The target was [ribosomal protein bS18]-alanine N-acetyltransferase from an unclassified member of the Spirochaetota, possibly a single domain of that protein.

Target sequence: MSKNSSTMSPVIRKATADDLESICRIEQEGQGRWSRIQFADELKLNFSRVYVIEDGGAVIGFAVAWIVADEIQLNNIGIKKEFRRRGLGTLIMNKIIMHPDDAGPRKKIYLEVSAQNKPAILFYRNNGFIEMGRRKNYYDSIDAILMERELRT

Starting binder sequence: MNELEARKVMFRIFRLANANEQQKLALIIDSGLPTEEIVEKLEELREEVKERSPENAEKIDELFDELIELVRQ

This is the structural model for those sequences.
Amino acid sequence: MSKNSSTMSPVIRKATADDLESICRIEQEGQGRWSRIQFADELKLNFSRVYVIEDGGAVIGFAVAWIVADEIQLNNIGIKKEFRRRGLGTLIMNKIIMHPDDAGPRKKIYLEVSAQNKPAILFYRNNGFIEMGRRKNYYDSIDAILMERELRT
Amino acid sequence: MNELEARKVMFRIFRLANANEQQKLALIIDSGLPTEEIVEKLEELREEVKERSPENAEKIDELFDELIELVRQ
């Protein structure tokens, strides 16, 4: 008998339209703020990077970032609920940061996160992000925390 | 359009915009529409952002003026 079902072999790759249903299901397990149309639109934007984490042919995570020159804005990240707390969020973030592109080295990554999303804030702090400010009513009537990480090459 | 410089100004506008406004702006800039249609949509978005954040109206106008100039290059 094989024990391969308990061992992850995650692969991070660019998303395609075929991944949209899986991405939307993962989004609904989390904050649920993004629609299918919003994810589809990201696949069309030249400065957007959409990645998925695949394990055994199943999509178990995703991330969406905008990259312009040496700056990254992380817009969304989601890990399938049963696969959380296994370092997968850090893994896909590092792929975005280290993505080989015709641009030079990245110097800064920033994001905005709901002030109510304490697990996400802790995740970003553990990944070297520092709180830089607060924006009132960014998510309708909910404040956003601006967080930033300086990148070393 | 001067695409790289316009996208840099777009990132500066993001610091004054909420998530929905940021996505609208991103789609406008990368739309492939004729220049004057892009400008028209940017003028509409400028007023939307100012209405939500009137305390930043002067900075919003400065950045959108710069963006529109770059779009027309």

Every structure and every effect on binding described here came from computation, not from experiment.

The first mutant was L27->M + D30->N, in the binder's second helix. L27 had rested against target D41 and L45, while D30 had lain against target L45, N46 and F47, hydrogen-bonding to N46. The pair was computed to be unfavorable, so the starting binder remained the working design. Methionine kept leucine's contacts, but N30 left N46 and F47 and bonded to the backbone of target K44, and binder Q23 lost target Q38. The weakened hold on the target's N46 loop may explain the result.

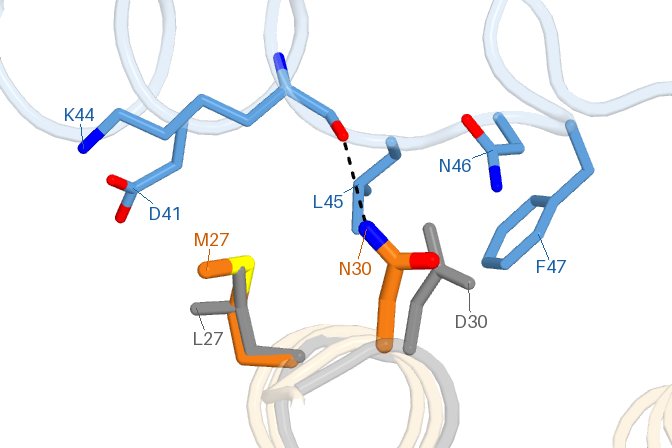
D30->N and L27->M beside target D41, K44, L45, N46 and F47, with old side chains in gray, new ones in orange and target residues in blue. The close-ups each come from a single predicted structure, whose polar contacts are dashed; the discussion ignores those that don't recur across predictions.

In K8->M + A17->M, the first-helix lysine had only grazed target V68 and A69, and the loop alanine had made a backbone hydrogen bond to target R135. The change was computed to be strongly unfavorable. No reliable binding arrangement emerged, leaving the cause unclear.

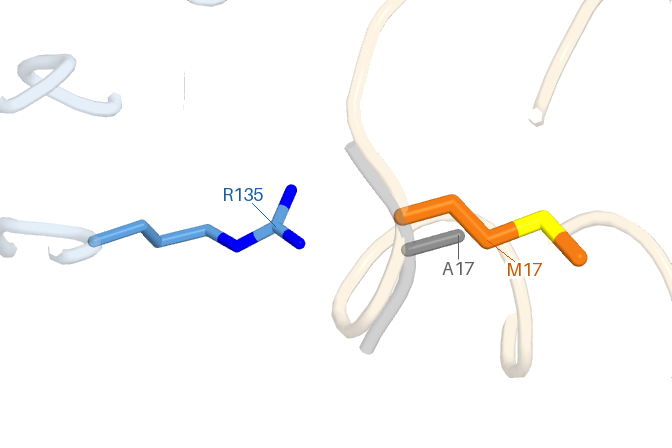
A17->M with target R135.

L16->F + A26->F replaced a first-helix leucine that brushed target R135 and a second-helix alanine that sat against target F47 and W66. This too was computed to be highly unfavorable, and the binder could not be placed with confidence. An alanine lying so close to aromatic rings may have marked a space too small for phenylalanine.

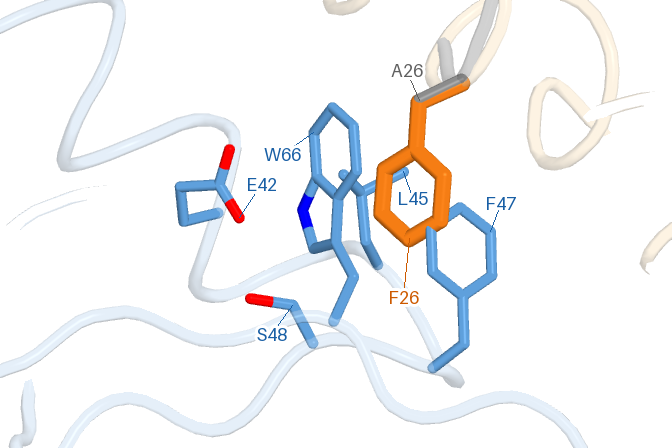
A26->F, overlaid on the earlier design's pose, among target E42, L45, F47, S48 and W66.

N18->Y + A26->V combined a smaller enlargement of that alanine with a change to the loop asparagine that leaned on target Y138. It was computed to be very unfavorable. Y18 reached target N137 as well as Y138, and binder R7 bonded to target N46. However, V26 exchanged target F47 for L45, and binder Q23 and L27 lost their packing against the target. Even valine may have been bulky enough to push the second helix away.

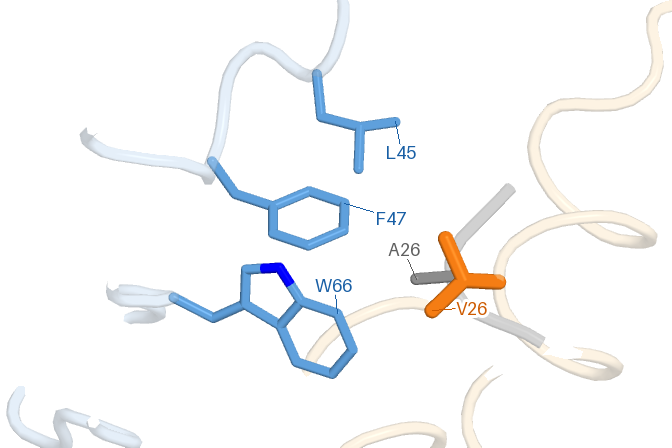
A26->V near target L45, F47 and W66.

N18->D + D30->N moved a negative charge from the position facing target N46 to the one touching target Y138. The exchange was computed to be markedly unfavorable. D18 still met Y138, and binder R7 again bonded to target N46. N30 retained a bond to the N46 side chain but traded that residue's backbone for the backbone of target K44. Both N30 mutants made this trade, suggesting that aspartate, whose oxygens can each accept hydrogen bonds, suited the loop better.

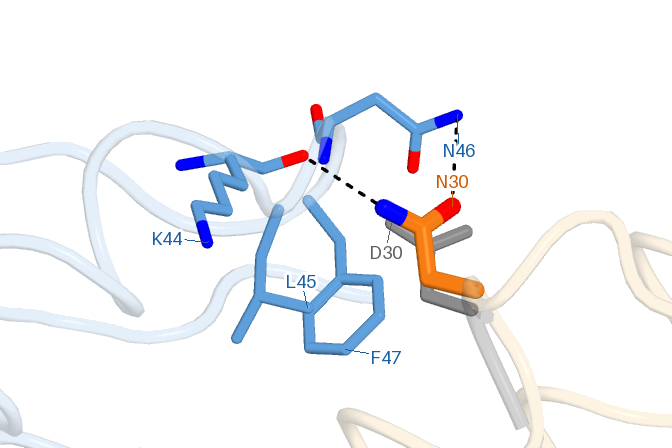
D30->N beside target K44, L45, N46 and F47.

R15->N + L16->V altered the end of the first helix. R15 had made a backbone hydrogen bond to target R135 while lying near the like charges of target K108 and R135, and L16 had skimmed R135. The mutant was computed to be strongly unfavorable. N15 kept the backbone bond and added another bond to R135, while V16 had no lasting contact. Removing an apparent repulsion was evidently not enough, and the contacts did not explain the loss.

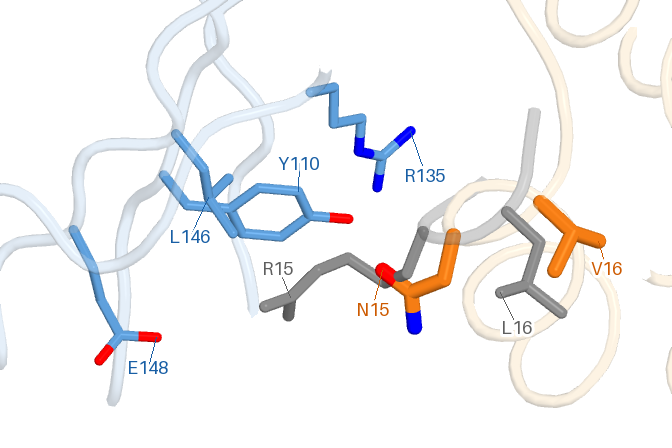
R15->N and L16->V with target Y110, R135, L146 and E148.

R7->I + A26->L changed a first-helix arginine lying across target F47 and V68, along with the alanine against target F47 and W66. The result was computed to be very unfavorable, with no dependable model of the complex. Crowding at position 26 was again plausible, although isoleucine could have contributed.

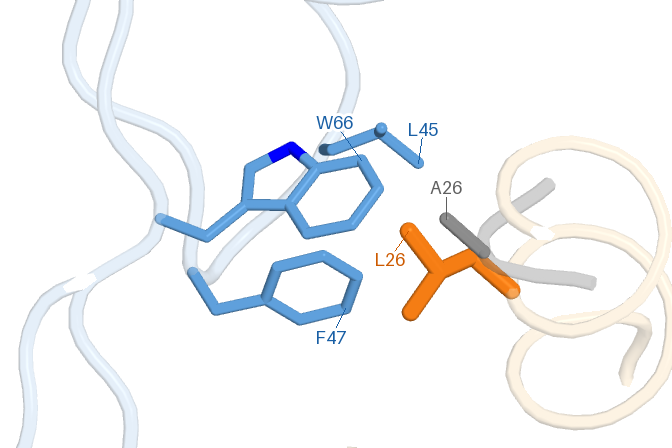
A26->L near target L45, F47 and W66.

R15->W + L16->Q returned to the two residues adjoining target R135. It was computed to be unfavorable by a wide margin. W15 preserved the backbone bond and reached target L146, and Q16 touched R135 as lightly as leucine had. Nothing in these contacts accounted for the penalty, though the loss of arginine was shared with the asparagine mutant.

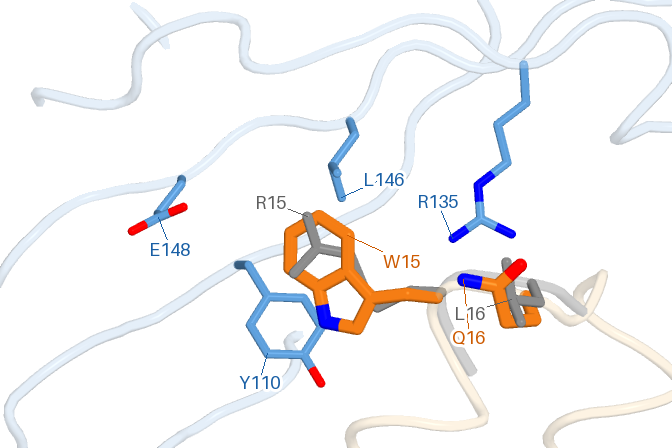
R15->W and L16->Q with target Y110, R135, L146 and E148.

R15->I + D30->H replaced both the arginine beside target R135 and the aspartate bonded to target N46. This combination was computed to be highly unfavorable. The binder's position became uncertain, and either mutation could have been responsible.

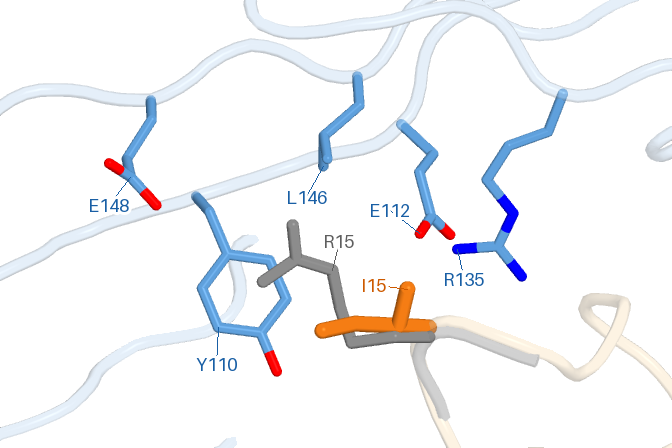
R15->I, overlaid on the earlier design's pose, among target Y110, E112, R135, L146 and E148.

R15->E + Q22->L reversed the charge next to target R135 and replaced a second-helix glutamine that touched target W66 and hydrogen-bonded to target Q73 and Y138. It was computed to be strongly unfavorable, and no trustworthy complex was obtained. Leucine could not supply glutamine's side-chain hydrogen bonds. Glutamate might also have been repelled by target E112 and E148, acidic residues that could help explain a preference for arginine here.

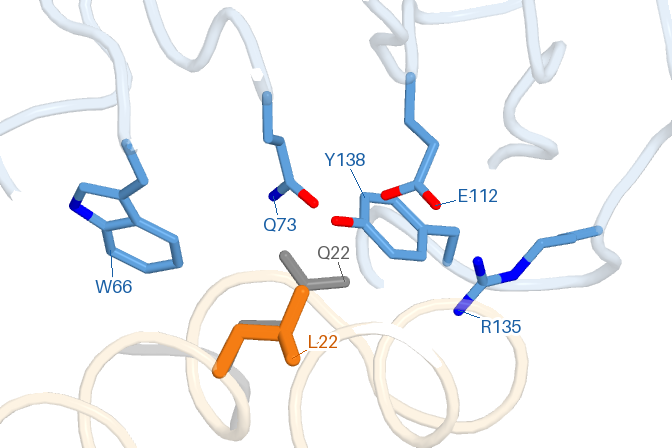
Q22->L, overlaid on the earlier design's pose, among target W66, Q73, E112, R135 and Y138.

In L4->Y + N18->T, the first-helix leucine had been at the fringe of target V68 and A69, and the asparagine had rested on target Y138. The pair was computed to be unfavorable. Y4 settled against A69, but T18 almost lost Y138, so a peripheral gain may have failed to repay a loss at the loop.

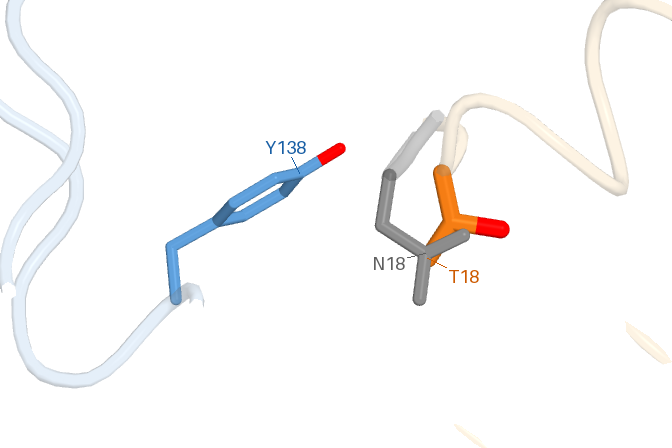
N18->T with target Y138.

N20->K + Q23->Y lay in the second helix, where N20 had no persistent target contact and Q23 touched and hydrogen-bonded to target Q38. This mutant was computed to be favorable and became the working design. K20 remained free of the target, whereas Y23 lay against target Q38 and D41 and hydrogen-bonded to D41. Binder A19 gained a backbone-to-backbone bond with target Y138 and contact with Y139, and binder Q22 closed against Y138. Tyrosine, offering both a broad ring and a hydroxyl, probably seated the helix better, though its effect was not separated from lysine's.

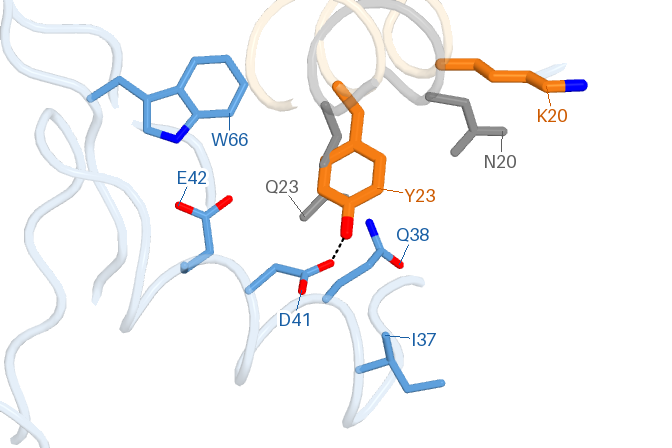
Q23->Y and N20->K with target I37, Q38, D41, E42 and W66.

On this new background, M10->Y + N18->A replaced the first-helix methionine against target F47 and the asparagine against target Y138. It was computed to be very unfavorable, and the model gave no convincing placement. A rigid ring may have fitted poorly where a flexible chain had been, or alanine may have offered Y138 too little surface.

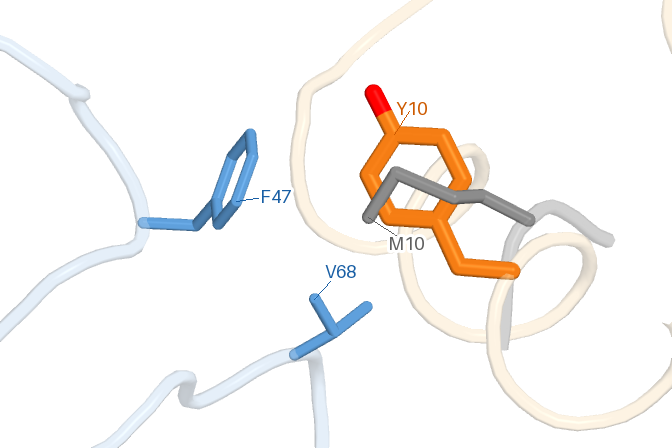
M10->Y, overlaid on the earlier design's pose, near target F47 and V68.

R7->F + A26->W put aromatic rings in place of the arginine on target F47 and V68 and the alanine on target F47 and W66. The pair was computed to be highly unfavorable, again without a reliable complex. Every enlargement of A26 had now accompanied a large loss, each with a different partner mutation, which pointed to a shortage of room.

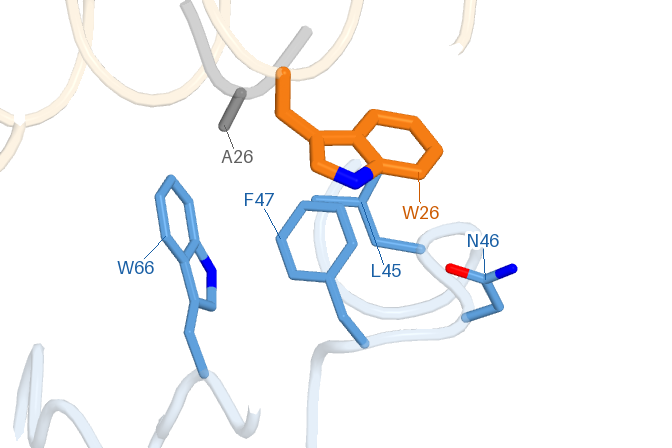
A26->W among target L45, N46, F47 and W66.

L16->Y + A19->P changed the leucine that brushed target R135 and the alanine at the start of the second helix, which touched target Y138 and Y139 and bonded to the Y138 backbone. It was computed to be unfavorable. Y16 stayed marginal. P19 still touched both tyrosines, but the backbone bond disappeared, as did the packing of binder Q22 against Y138. Proline lacks an amide hydrogen, a likely reason for the missing bond.

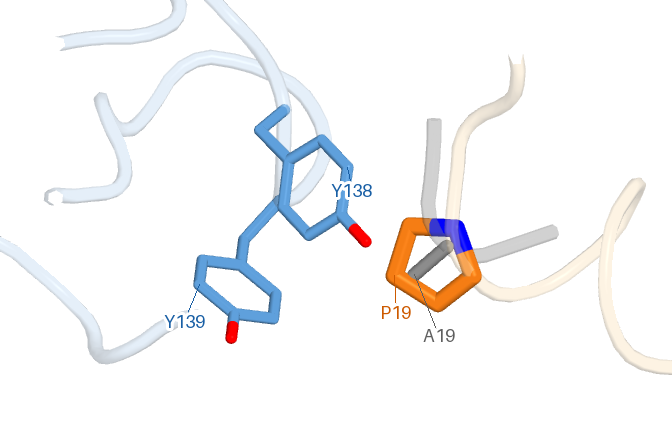
A19->P with target Y138 and Y139.

R7->Y + I29->V replaced the arginine over target F47 and V68 and a second-helix isoleucine with no regular target contact. The change was computed to be favorable, and both mutations joined the working design. Y7 covered the same target residues, while V29 stayed out of the interface. An aromatic ring plausibly suited this nonpolar patch better than a charged chain, although an indirect effect of valine could not be excluded.

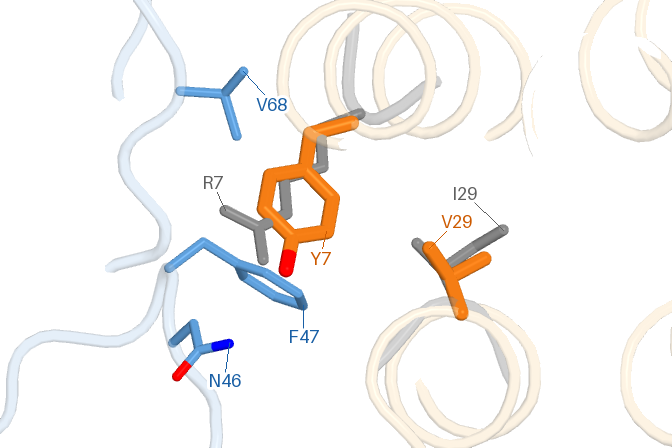
R7->Y and I29->V with target N46, F47 and V68.

In F14->N + R52->Y, the first-helix phenylalanine had rested on target W66 and made a backbone bond to target R135, while the third-helix arginine had no stable contact. The mutant was computed to be favorable and was carried forward. N14 gave up those contacts for a hydrogen bond to target Q73, and binder Q22 lost W66. Y52 lay against target N137 and bonded to the backbone of target K136. Recruiting the third helix may have outweighed the lost packing, but neither mutation was tested alone.

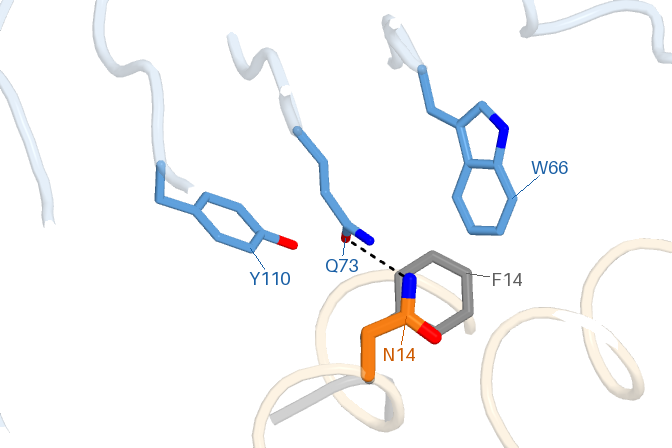
F14->N among target W66, Q73 and Y110.

The best design overall thus carried R7->Y + F14->N + N20->K + Q23->Y + I29->V + R52->Y. It was computed to be much more favorable than the start, with a confidently predicted interface. In its model, Y7 also hydrogen-bonded to target N46, and R15 lay against target Y110 and formed a salt bridge with target E148.

Final binder sequence: MNELEAYKVMFRINRLANAKEQYKLALIVDSGLPTEEIVEKLEELREEVKEYSPENAEKIDELFDELIELVRQ

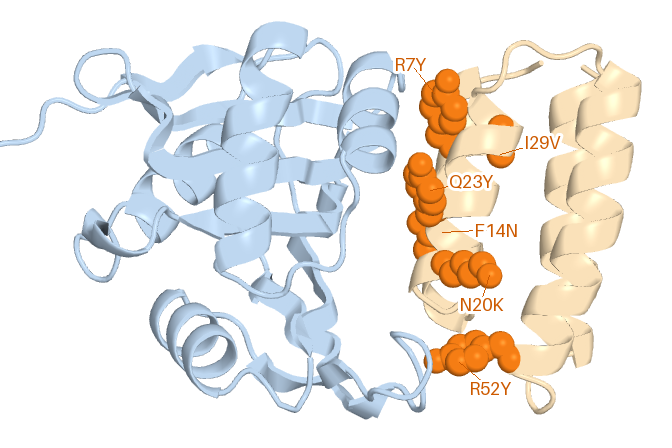
The final complex, with the target in pale blue, the binder in pale orange and side chains that differ from the start as orange spheres.

Taken together, the predictions favored covering target F47, W66 and V68 with aromatic or nonpolar binder residues: Y7, M10, F11 and a small A26. Around that patch they favored hydrogen-bonding side chains, with D30 at target N46, Y23 at target D41, N14 and Q22 at target Q73, and Y52 at the backbone of target K136. Near target R135 and Y138, they favored retaining binder R15, A17 and N18, with a free backbone amide at position 19. Although all mutations were tested in pairs, the predictions argued against enlarging A26, placing proline at 19, and replacing R15, N18 or D30.